Side-chain changes in a minibinder designed against CcgAII

Target, the bacterial protein CcgAII: MTTQTLEQTLEDFRRQCESFARKQQPRCGLIYELYQRRLSADIDGYLAGVPAEYREELIAVARREFDYLTQDEIAEEIRQDRENDYCSHGIERNCCPLGCGDLDDY

Starting design, a minibinder of 71 residues: SNLPVDLKDMSPPELRIYYFIMLHIKRFQRGKISLEEILAILERMYERYGHKPNIAIILEYDIENLKRMLQ

Predicted structure:
Amino acid sequence: MTTQTLEQTLEDFRRQCESFARKQQPRCGLIYELYQRRLSADIDGYLAGVPAEYREELIAVARREFDYLTQDEIAEEIRQDRENDYCSHGIERNCCPLGCGDLDDY
Amino acid sequence: SNLPVDLKDMSPPELRIYYFIMLHIKRFQRGKISLEEILAILERMYERYGHKPNIAIILEYDIENLKRMLQ
């Protein structure tokens, strides 16, 4: 088993997060929220495998450099969007160009 | 260029959000979305991301310019 320093771990994490960002950016079209949520999910998958002692420092970097959100923060955003009558596209339902307000009547 | 902020002063998250703003503006310029639609999109992004200082400046600038087109 190889033991990495915090500095080496941070370098590897940044490199991996950049790889995740490059993967997700073209897949999310025009919706930043979708990009942010998908990137955050990829980062969660990586964080599951890191030593617990480094996890808080890695999360701090992810927030600062990659706009990372936890699953709980994402769930709260989605709840607030529904409560404020926003569609999954992040636009108020009555103003959504895809007509999300009308479609949800079913 | 007409950007109200210097790109070298933007954080990595701010640069990525700016990229998405530019994609929407390009679609408006190409006639893919209406003036009402681009304003709604940018105002929503301002509500959600305007706590990031350079994003607030960019969006305020773009929204003001687009609103002048309504006159």

The site on the target comprised a largely nonpolar patch (loop residues Leu30 and Ile31, helical residues Tyr32 and Tyr35), the polar Gln25 and two groups of acidic residues. The binder's first helix lay on the patch and reached one group, Glu18, Glu65 and Asp67. Its second helix faced the other, Glu33, Glu77 and Asp81. All structures and effects were computed rather than measured, each effect by comparing predicted interfaces.

(1) R16H was predicted to be strongly unfavorable for binding to the target. Arg16, in the binder's first helix, had formed a salt bridge with target Glu18 and had both packed against and hydrogen-bonded to target Tyr35. With histidine, the binder could not be placed reliably. Histidine is shorter and mostly uncharged, so it probably could not replace the ion pair. Arg16 was retained.

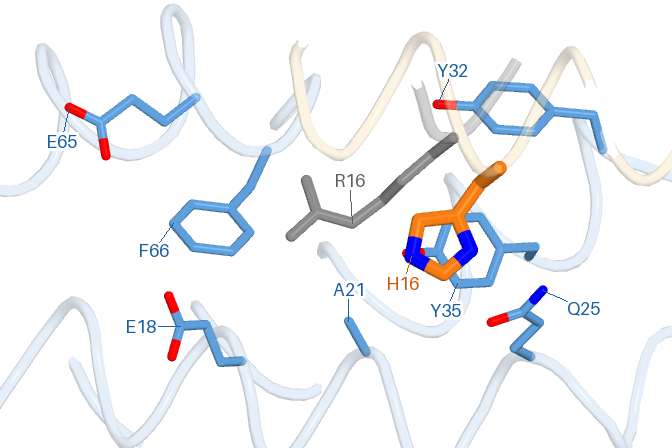
R16H, with the old side chain in gray, the new one in orange and target residues, including Glu18, Gln25 and Tyr35, in blue. These views use one predicted model apiece and draw its polar contacts as dashes; the text follows the consensus of the predictions, so the two can differ.

(2) The H24N variant showed better predicted binding. His24, in the binder's first helix, had hydrogen-bonded to the backbone of target Leu30 and packed against that residue. Asparagine kept the bond without the packing, while binder Arg16 lost its hydrogen bond to target Tyr35. A compact amide may have suited the target loop better than a ring, although the contacts alone did not explain the gain. H24N was carried forward.

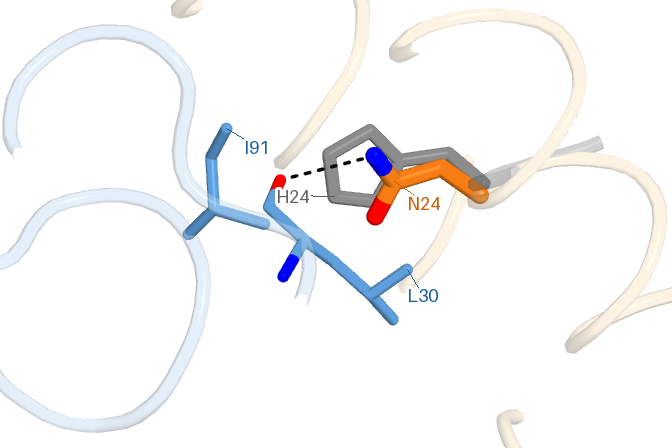
H24N beside target Leu30 and Ile91.

(3) As for K52F, the binder was predicted to bind far worse than the best design so far. Lys52, in a binder loop, had formed a salt bridge with target Asp67. Phenylalanine merely rested against that aspartate, and the binder shifted on the target. A nonpolar ring offers a carboxylate no countercharge, which probably accounted for the loss. The change was discarded.

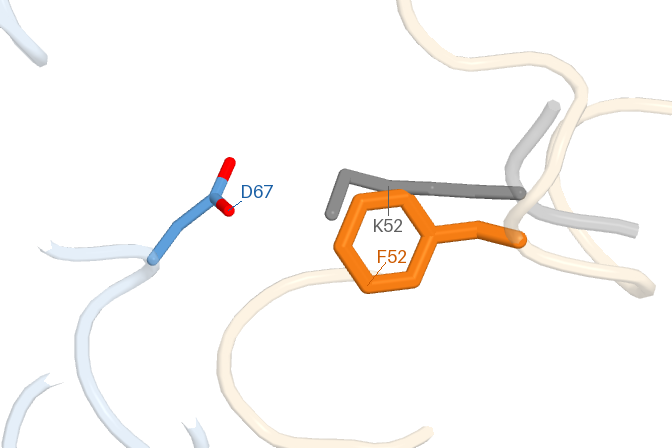
K52F beside target Asp67.

(4) According to the prediction, F20Y made the binder worse at holding the target. Phe20, in the binder's first helix, had lain against target Leu30, Ile31, Tyr32 and Tyr35. Tyrosine preserved this packing and added a hydrogen bond to the backbone of target Gln25. Elsewhere, binder Glu37 met target Pro97, but binder Arg16 lost its salt bridge with target Glu18. Accommodating the hydroxyl may have cost more than its new bond returned, and Phe20 was kept.

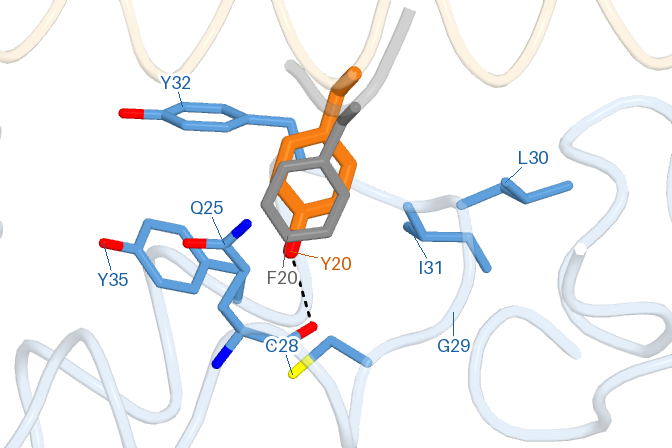
F20Y among target Gln25, Leu30, Ile31, Tyr32 and Tyr35.

(5) For modelled binding to the target, R48G was very harmful. From the binder's second helix, Arg48 had formed salt bridges with target Glu33, Glu77 and Asp81, despite the nearby positive charge of target Arg37. The glycine variant had no well-defined position on the target and was dropped. Removing the partner of this acidic cluster was the likely cause, and glycine may also have loosened the helix.

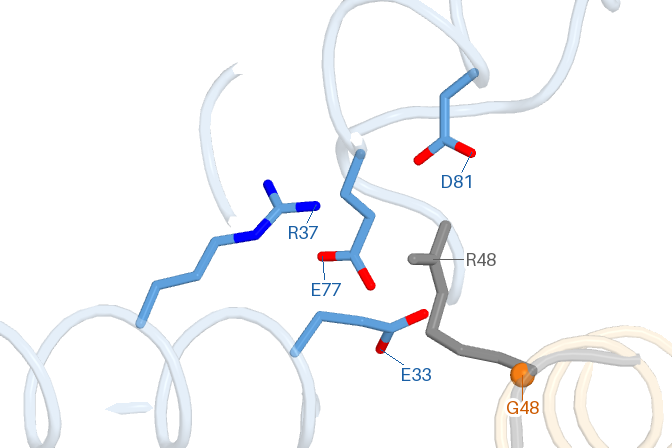
R48G, overlaid on the earlier design's pose, with target Glu33, Arg37, Glu77 and Asp81.

(6) Upon L23F, the complex was predicted to form much less readily. Leu23, in the binder's first helix, had made a nonpolar contact with target Leu30. With phenylalanine, the arrangement of the two proteins became uncertain. Both side chains are hydrophobic, so the difficulty presumably lay in the size or shape of the rigid ring. Leu23 stayed.

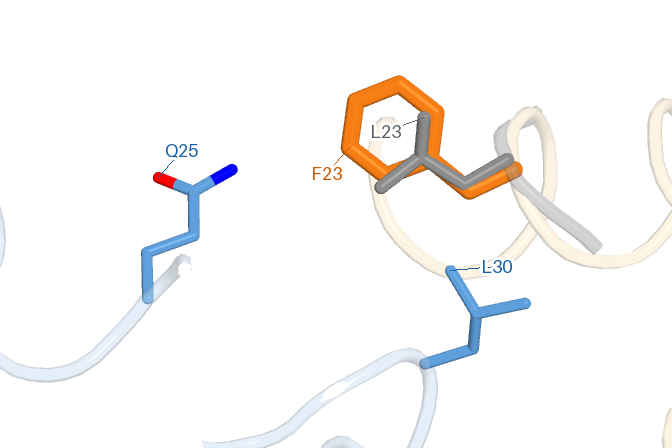
L23F beside target Gln25 and Leu30.

(7) P13Y with F20V was computed to be strongly unfavorable for binding. In the binder's first helix, Pro13 had rested against the target around Glu65 and Asp67, and Phe20 had covered the nonpolar patch. No dependable complex emerged, and neither change was kept. Valine may have been too small for the patch, or tyrosine too bulky for the place of proline, but the two effects could not be separated.

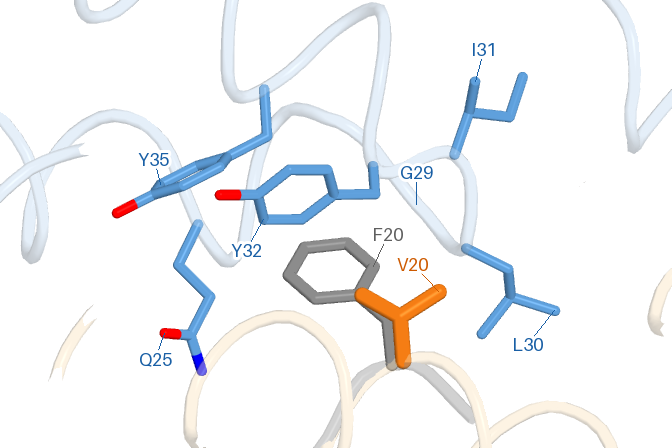
F20V, overlaid on the earlier design's pose, with target Leu30, Ile31, Tyr32 and Tyr35.

(8) The variant with P12K and R48K showed better predicted binding. In the binder's first helix, Pro12 had only packed against target Glu65, whereas Lys12 also formed salt bridges with target Glu18 and Glu65. In the second helix, Lys48 preserved the bridges to target Glu33, Glu77 and Asp81, and binder Arg44 gained a contact with target Ile91. The added ion pairs offered a plausible explanation, but neither change was tested alone. Both were carried forward with H24N.

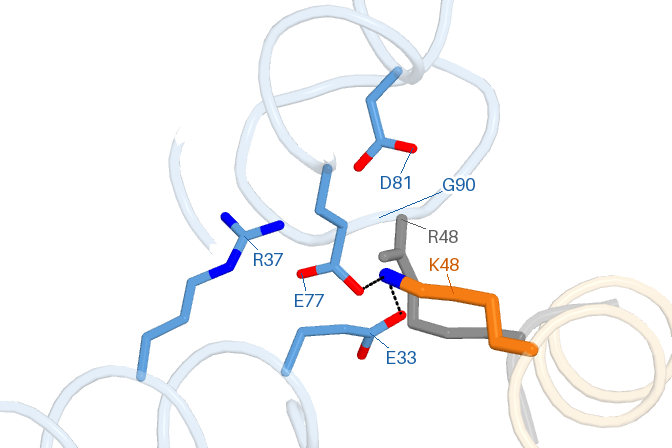
R48K among target Glu33, Arg37, Glu77 and Asp81.

(9) As for K12A with Y49R, the binder ended up with far worse predicted binding than the best design so far. Binder Lys12 had paired with target Glu18 and Glu65, and Tyr49, in the binder's second helix, had lain against target Tyr32 and Glu33. The variant could not be positioned with confidence and was discarded. It removed a charge at one position and an aromatic ring at the other, and either loss could have contributed.

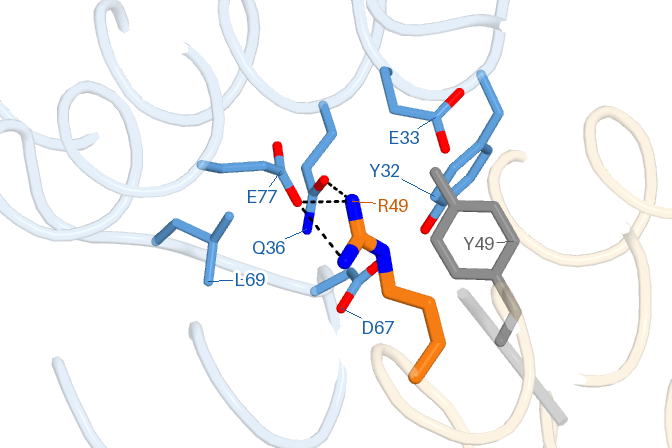
Y49R near target Tyr32, Glu33, Gln36 and Asp67.

(10) According to the prediction, K48A made the binder much worse at holding the target. Binder Lys48 had bridged target Glu33, Glu77 and Asp81, and with alanine no reliable binding mode remained. Alanine favors helices, yet it fared badly as glycine had, which pointed to the missing long, charged side chain more than to backbone flexibility. Lys48 was retained.

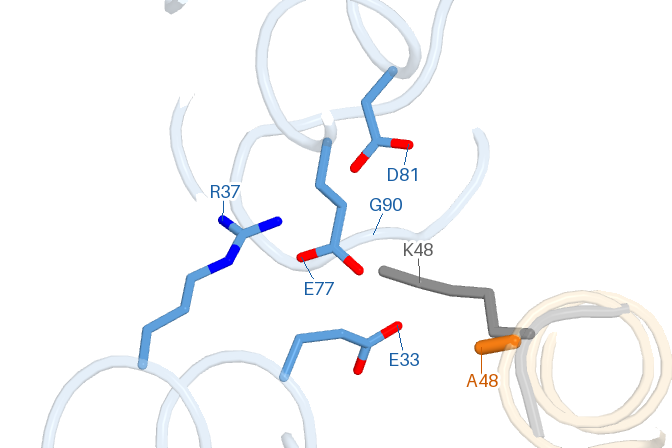
K48A, overlaid on the earlier design's pose, with target Glu33, Arg37, Glu77 and Asp81.

(11) For computed binding to the target, K12A alone was very harmful. Binder Ala12 only grazed target Glu65 and lacked the salt bridges that lysine had made with it and with target Glu18. Binder Arg44 also lost its contact with target Ile91. Lys12, which was kept, therefore mattered in its own right, probably through its charge and reach. The effect of Y49R in variant 9 remained unknown.

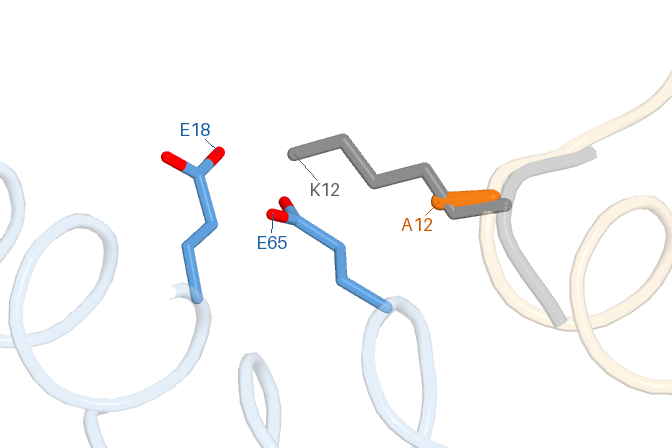
K12A beside target Glu18 and Glu65.

(12) Upon R27Y, the complex was predicted to form more readily. Both the old and the new side chain, in the binder's first helix, packed against target Leu30, while binder Arg44 lost its contact with target Ile91. The contacts thus gave no clear reason for the gain, though an aromatic face may have been a better neighbor for leucine than a flexible, charged chain. R27Y joined H24N, P12K and R48K in the best design so far.

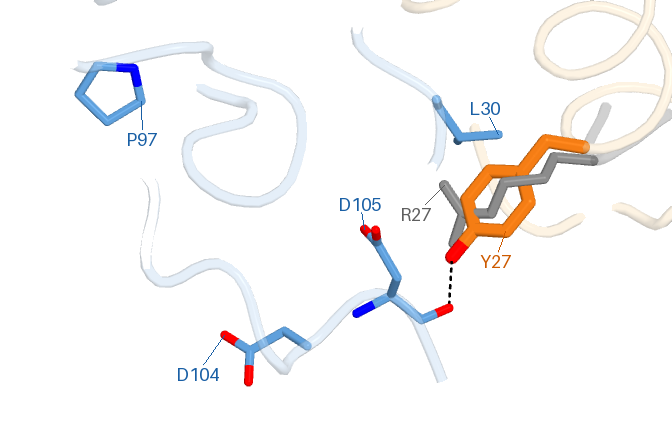
R27Y with target Leu30, Pro97, Asp104 and Asp105.

(13) F20Q with A40Y was predicted to be strongly unfavorable for binding. Binder Phe20 had contacted target Gln25, Leu30, Ile31, Tyr32 and Tyr35, whereas Ala40, in the binder's second helix, had no consistent partner on the target. The variant gave no trustworthy complex and was dropped. Placing a polar amide on the nonpolar patch was a plausible cause, but an effect of the bulky new tyrosine could not be excluded.

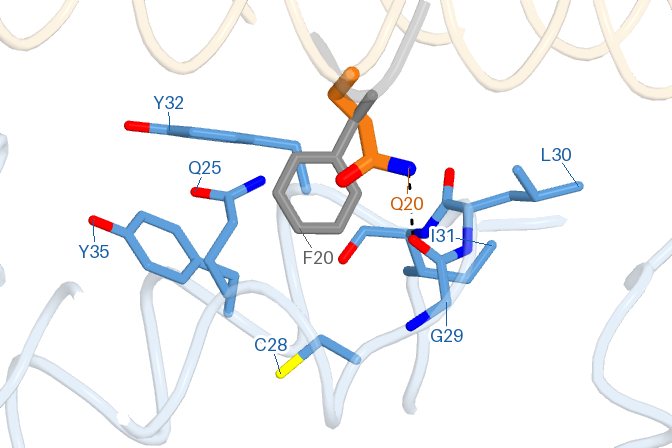
F20Q among target Gln25, Leu30, Ile31, Tyr32 and Tyr35.

(14) The P13E variant showed much poorer predicted binding. Binder Pro13 had fitted against target Glu65, Phe66 and Asp67. Glutamate packed only against Glu65 and brought its negative charge close to Asp67. Its neighbor in the binder, Lys12, lost both its packing and its salt bridge with target Glu65, and binder Arg16 no longer packed against target Gln25. Repulsion and the loss of proline's fit probably disturbed this end of the interface. Pro13 was kept.

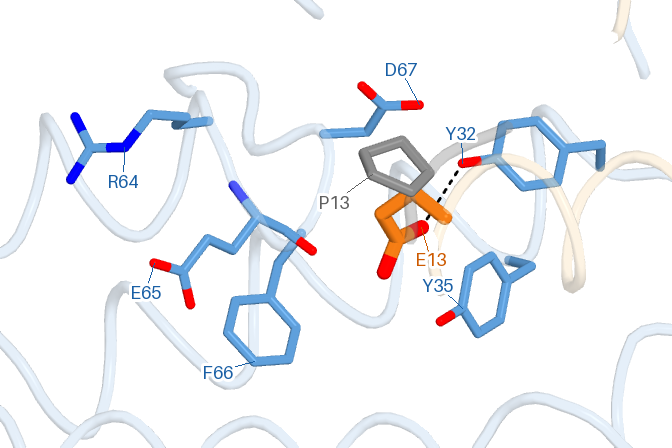
P13E near target Arg64, Glu65, Phe66 and Asp67.

(15) As for L23F, now made in a binder carrying Lys12, Tyr27 and Lys48, predicted binding ended up worse. Binder Leu23 had packed against target Leu30, whereas phenylalanine only brushed target Gln25, Gly29 and Leu30. Binder Phe20 gained a contact with target Gly29, and binder Lys48 lost its packing against target Glu77. The penalty was milder than in variant 6, but it again suggested that leucine matched the target loop better than the larger ring did. Leu23 was retained.

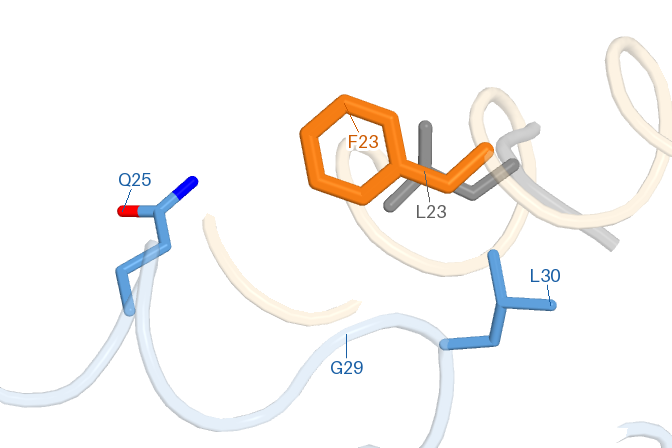
L23F beside target Gln25, Gly29 and Leu30.

(16) According to the prediction, P13K made the binder far worse at holding the target. Binder Pro13 had touched target Glu65, Phe66 and Asp67, where a positive charge might have seemed suitable, yet the lysine variant could not be placed reliably and was discarded. Since both charges had now fared badly, proline's compact ring or constrained backbone probably mattered more than charge.

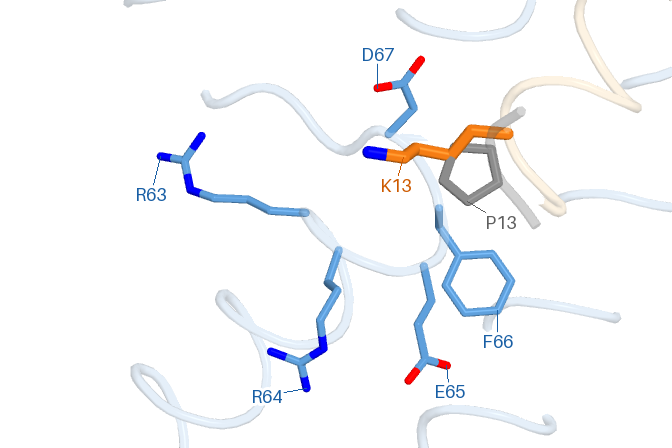
P13K near target Arg63, Arg64, Glu65, Phe66 and Asp67.

(17) For predicted binding to the target, I17M was essentially inconsequential. Methionine, like isoleucine, packed against target Tyr32 from the binder's first helix. Binder Arg16 exchanged its hydrogen bond to target Gln25 for one to the backbone of target Glu65 and gained packing against target Phe66, and binder Glu37 met target Pro97. Binder Lys12 and Pro13 lost packing against target Glu65 and Phe66, respectively. These gains and losses apparently balanced, and Ile17 stayed.

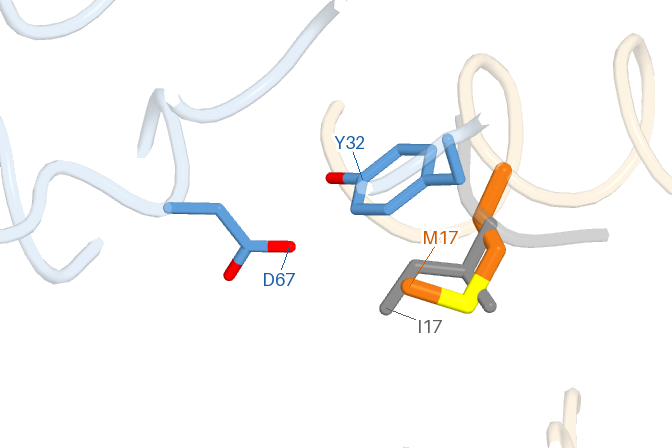
I17M beside target Tyr32 and Asp67.

(18) Upon K48M, the complex was expected to form much less readily. Binder Lys48 had packed against target Glu33 and Glu77 and formed salt bridges with target Glu33 and Asp81. With methionine, the binder's position was poorly defined, and the change was dropped. Methionine approaches lysine in length but is neutral. Together with the glycine and alanine variants, this suggested that the acidic cluster required a positive charge.

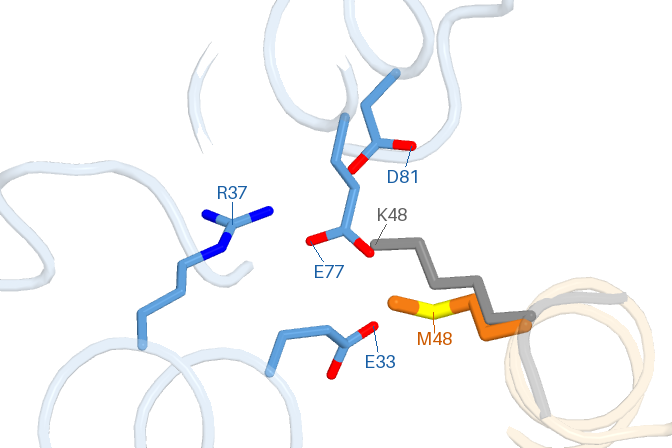
K48M, overlaid on the earlier design's pose, with target Glu33, Arg37, Glu77 and Asp81.

(19) P13R was computed to be strongly unfavorable for binding. It removed the binder proline that had rested against target Glu65, Phe66 and Asp67, and no dependable complex was obtained. As with glutamate and lysine, a long, flexible side chain seemed unable to replace a small, rigid ring near the start of the helix. Pro13 was retained.

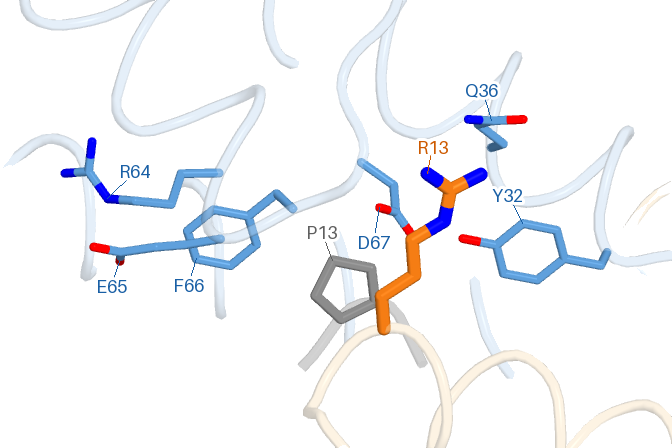
P13R near target Tyr32, Arg64, Glu65, Phe66 and Asp67.

The best design overall was variant 12, which carried P12K, H24N, R27Y and R48K. Its predicted binding was far better than that of the starting design, and its interface was modelled with confidence.

Final design: SNLPVDLKDMSKPELRIYYFIMLNIKYFQRGKISLEEILAILERMYEKYGHKPNIAIILEYDIENLKRMLQ

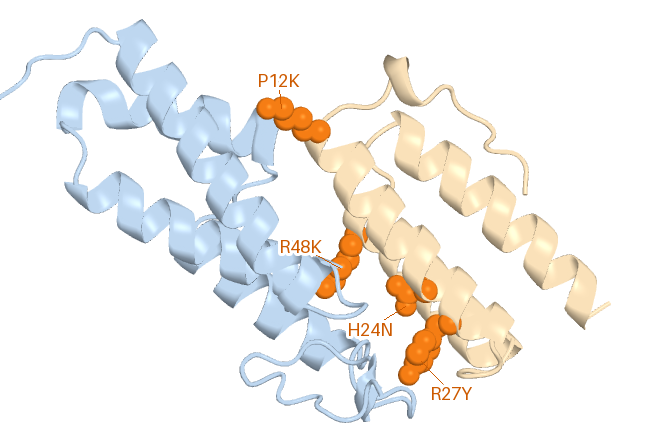
The whole final complex, with the target in pale blue, the binder in pale orange and the side chains that differ from the start as orange spheres.

Overall, the predictions favored a binder with a closely fitted nonpolar center and positive charges facing the acidic groups. In the center, binder Phe20 covered target Leu30, Ile31, Tyr32 and Tyr35. Target Leu30 was best served by leucine at binder position 23, tyrosine at 27 and a small hydrogen-bonding asparagine at 24. Position 17 accepted either isoleucine or methionine against target Tyr32. Around this center, the favored binder residues were Lys12 at target Glu65, Pro13 beside it, Arg16 at target Glu18, Lys52 at target Asp67, and lysine or arginine at position 48, facing target Glu33, Glu77 and Asp81. Binder Tyr19, Arg44, Glu47 and Tyr49 also contacted the target, but none was changed on its own.

The predictions disfavored the uncharged replacements tried at binder positions 12, 16, 48 and 52, an added hydroxyl at 20 and a phenyl ring at 23. Valine and glutamine at 20 also fared badly, though only in paired changes. Positive charge was not favored everywhere near the target's acids: at binder position 13, proline was preferred to side chains of either charge.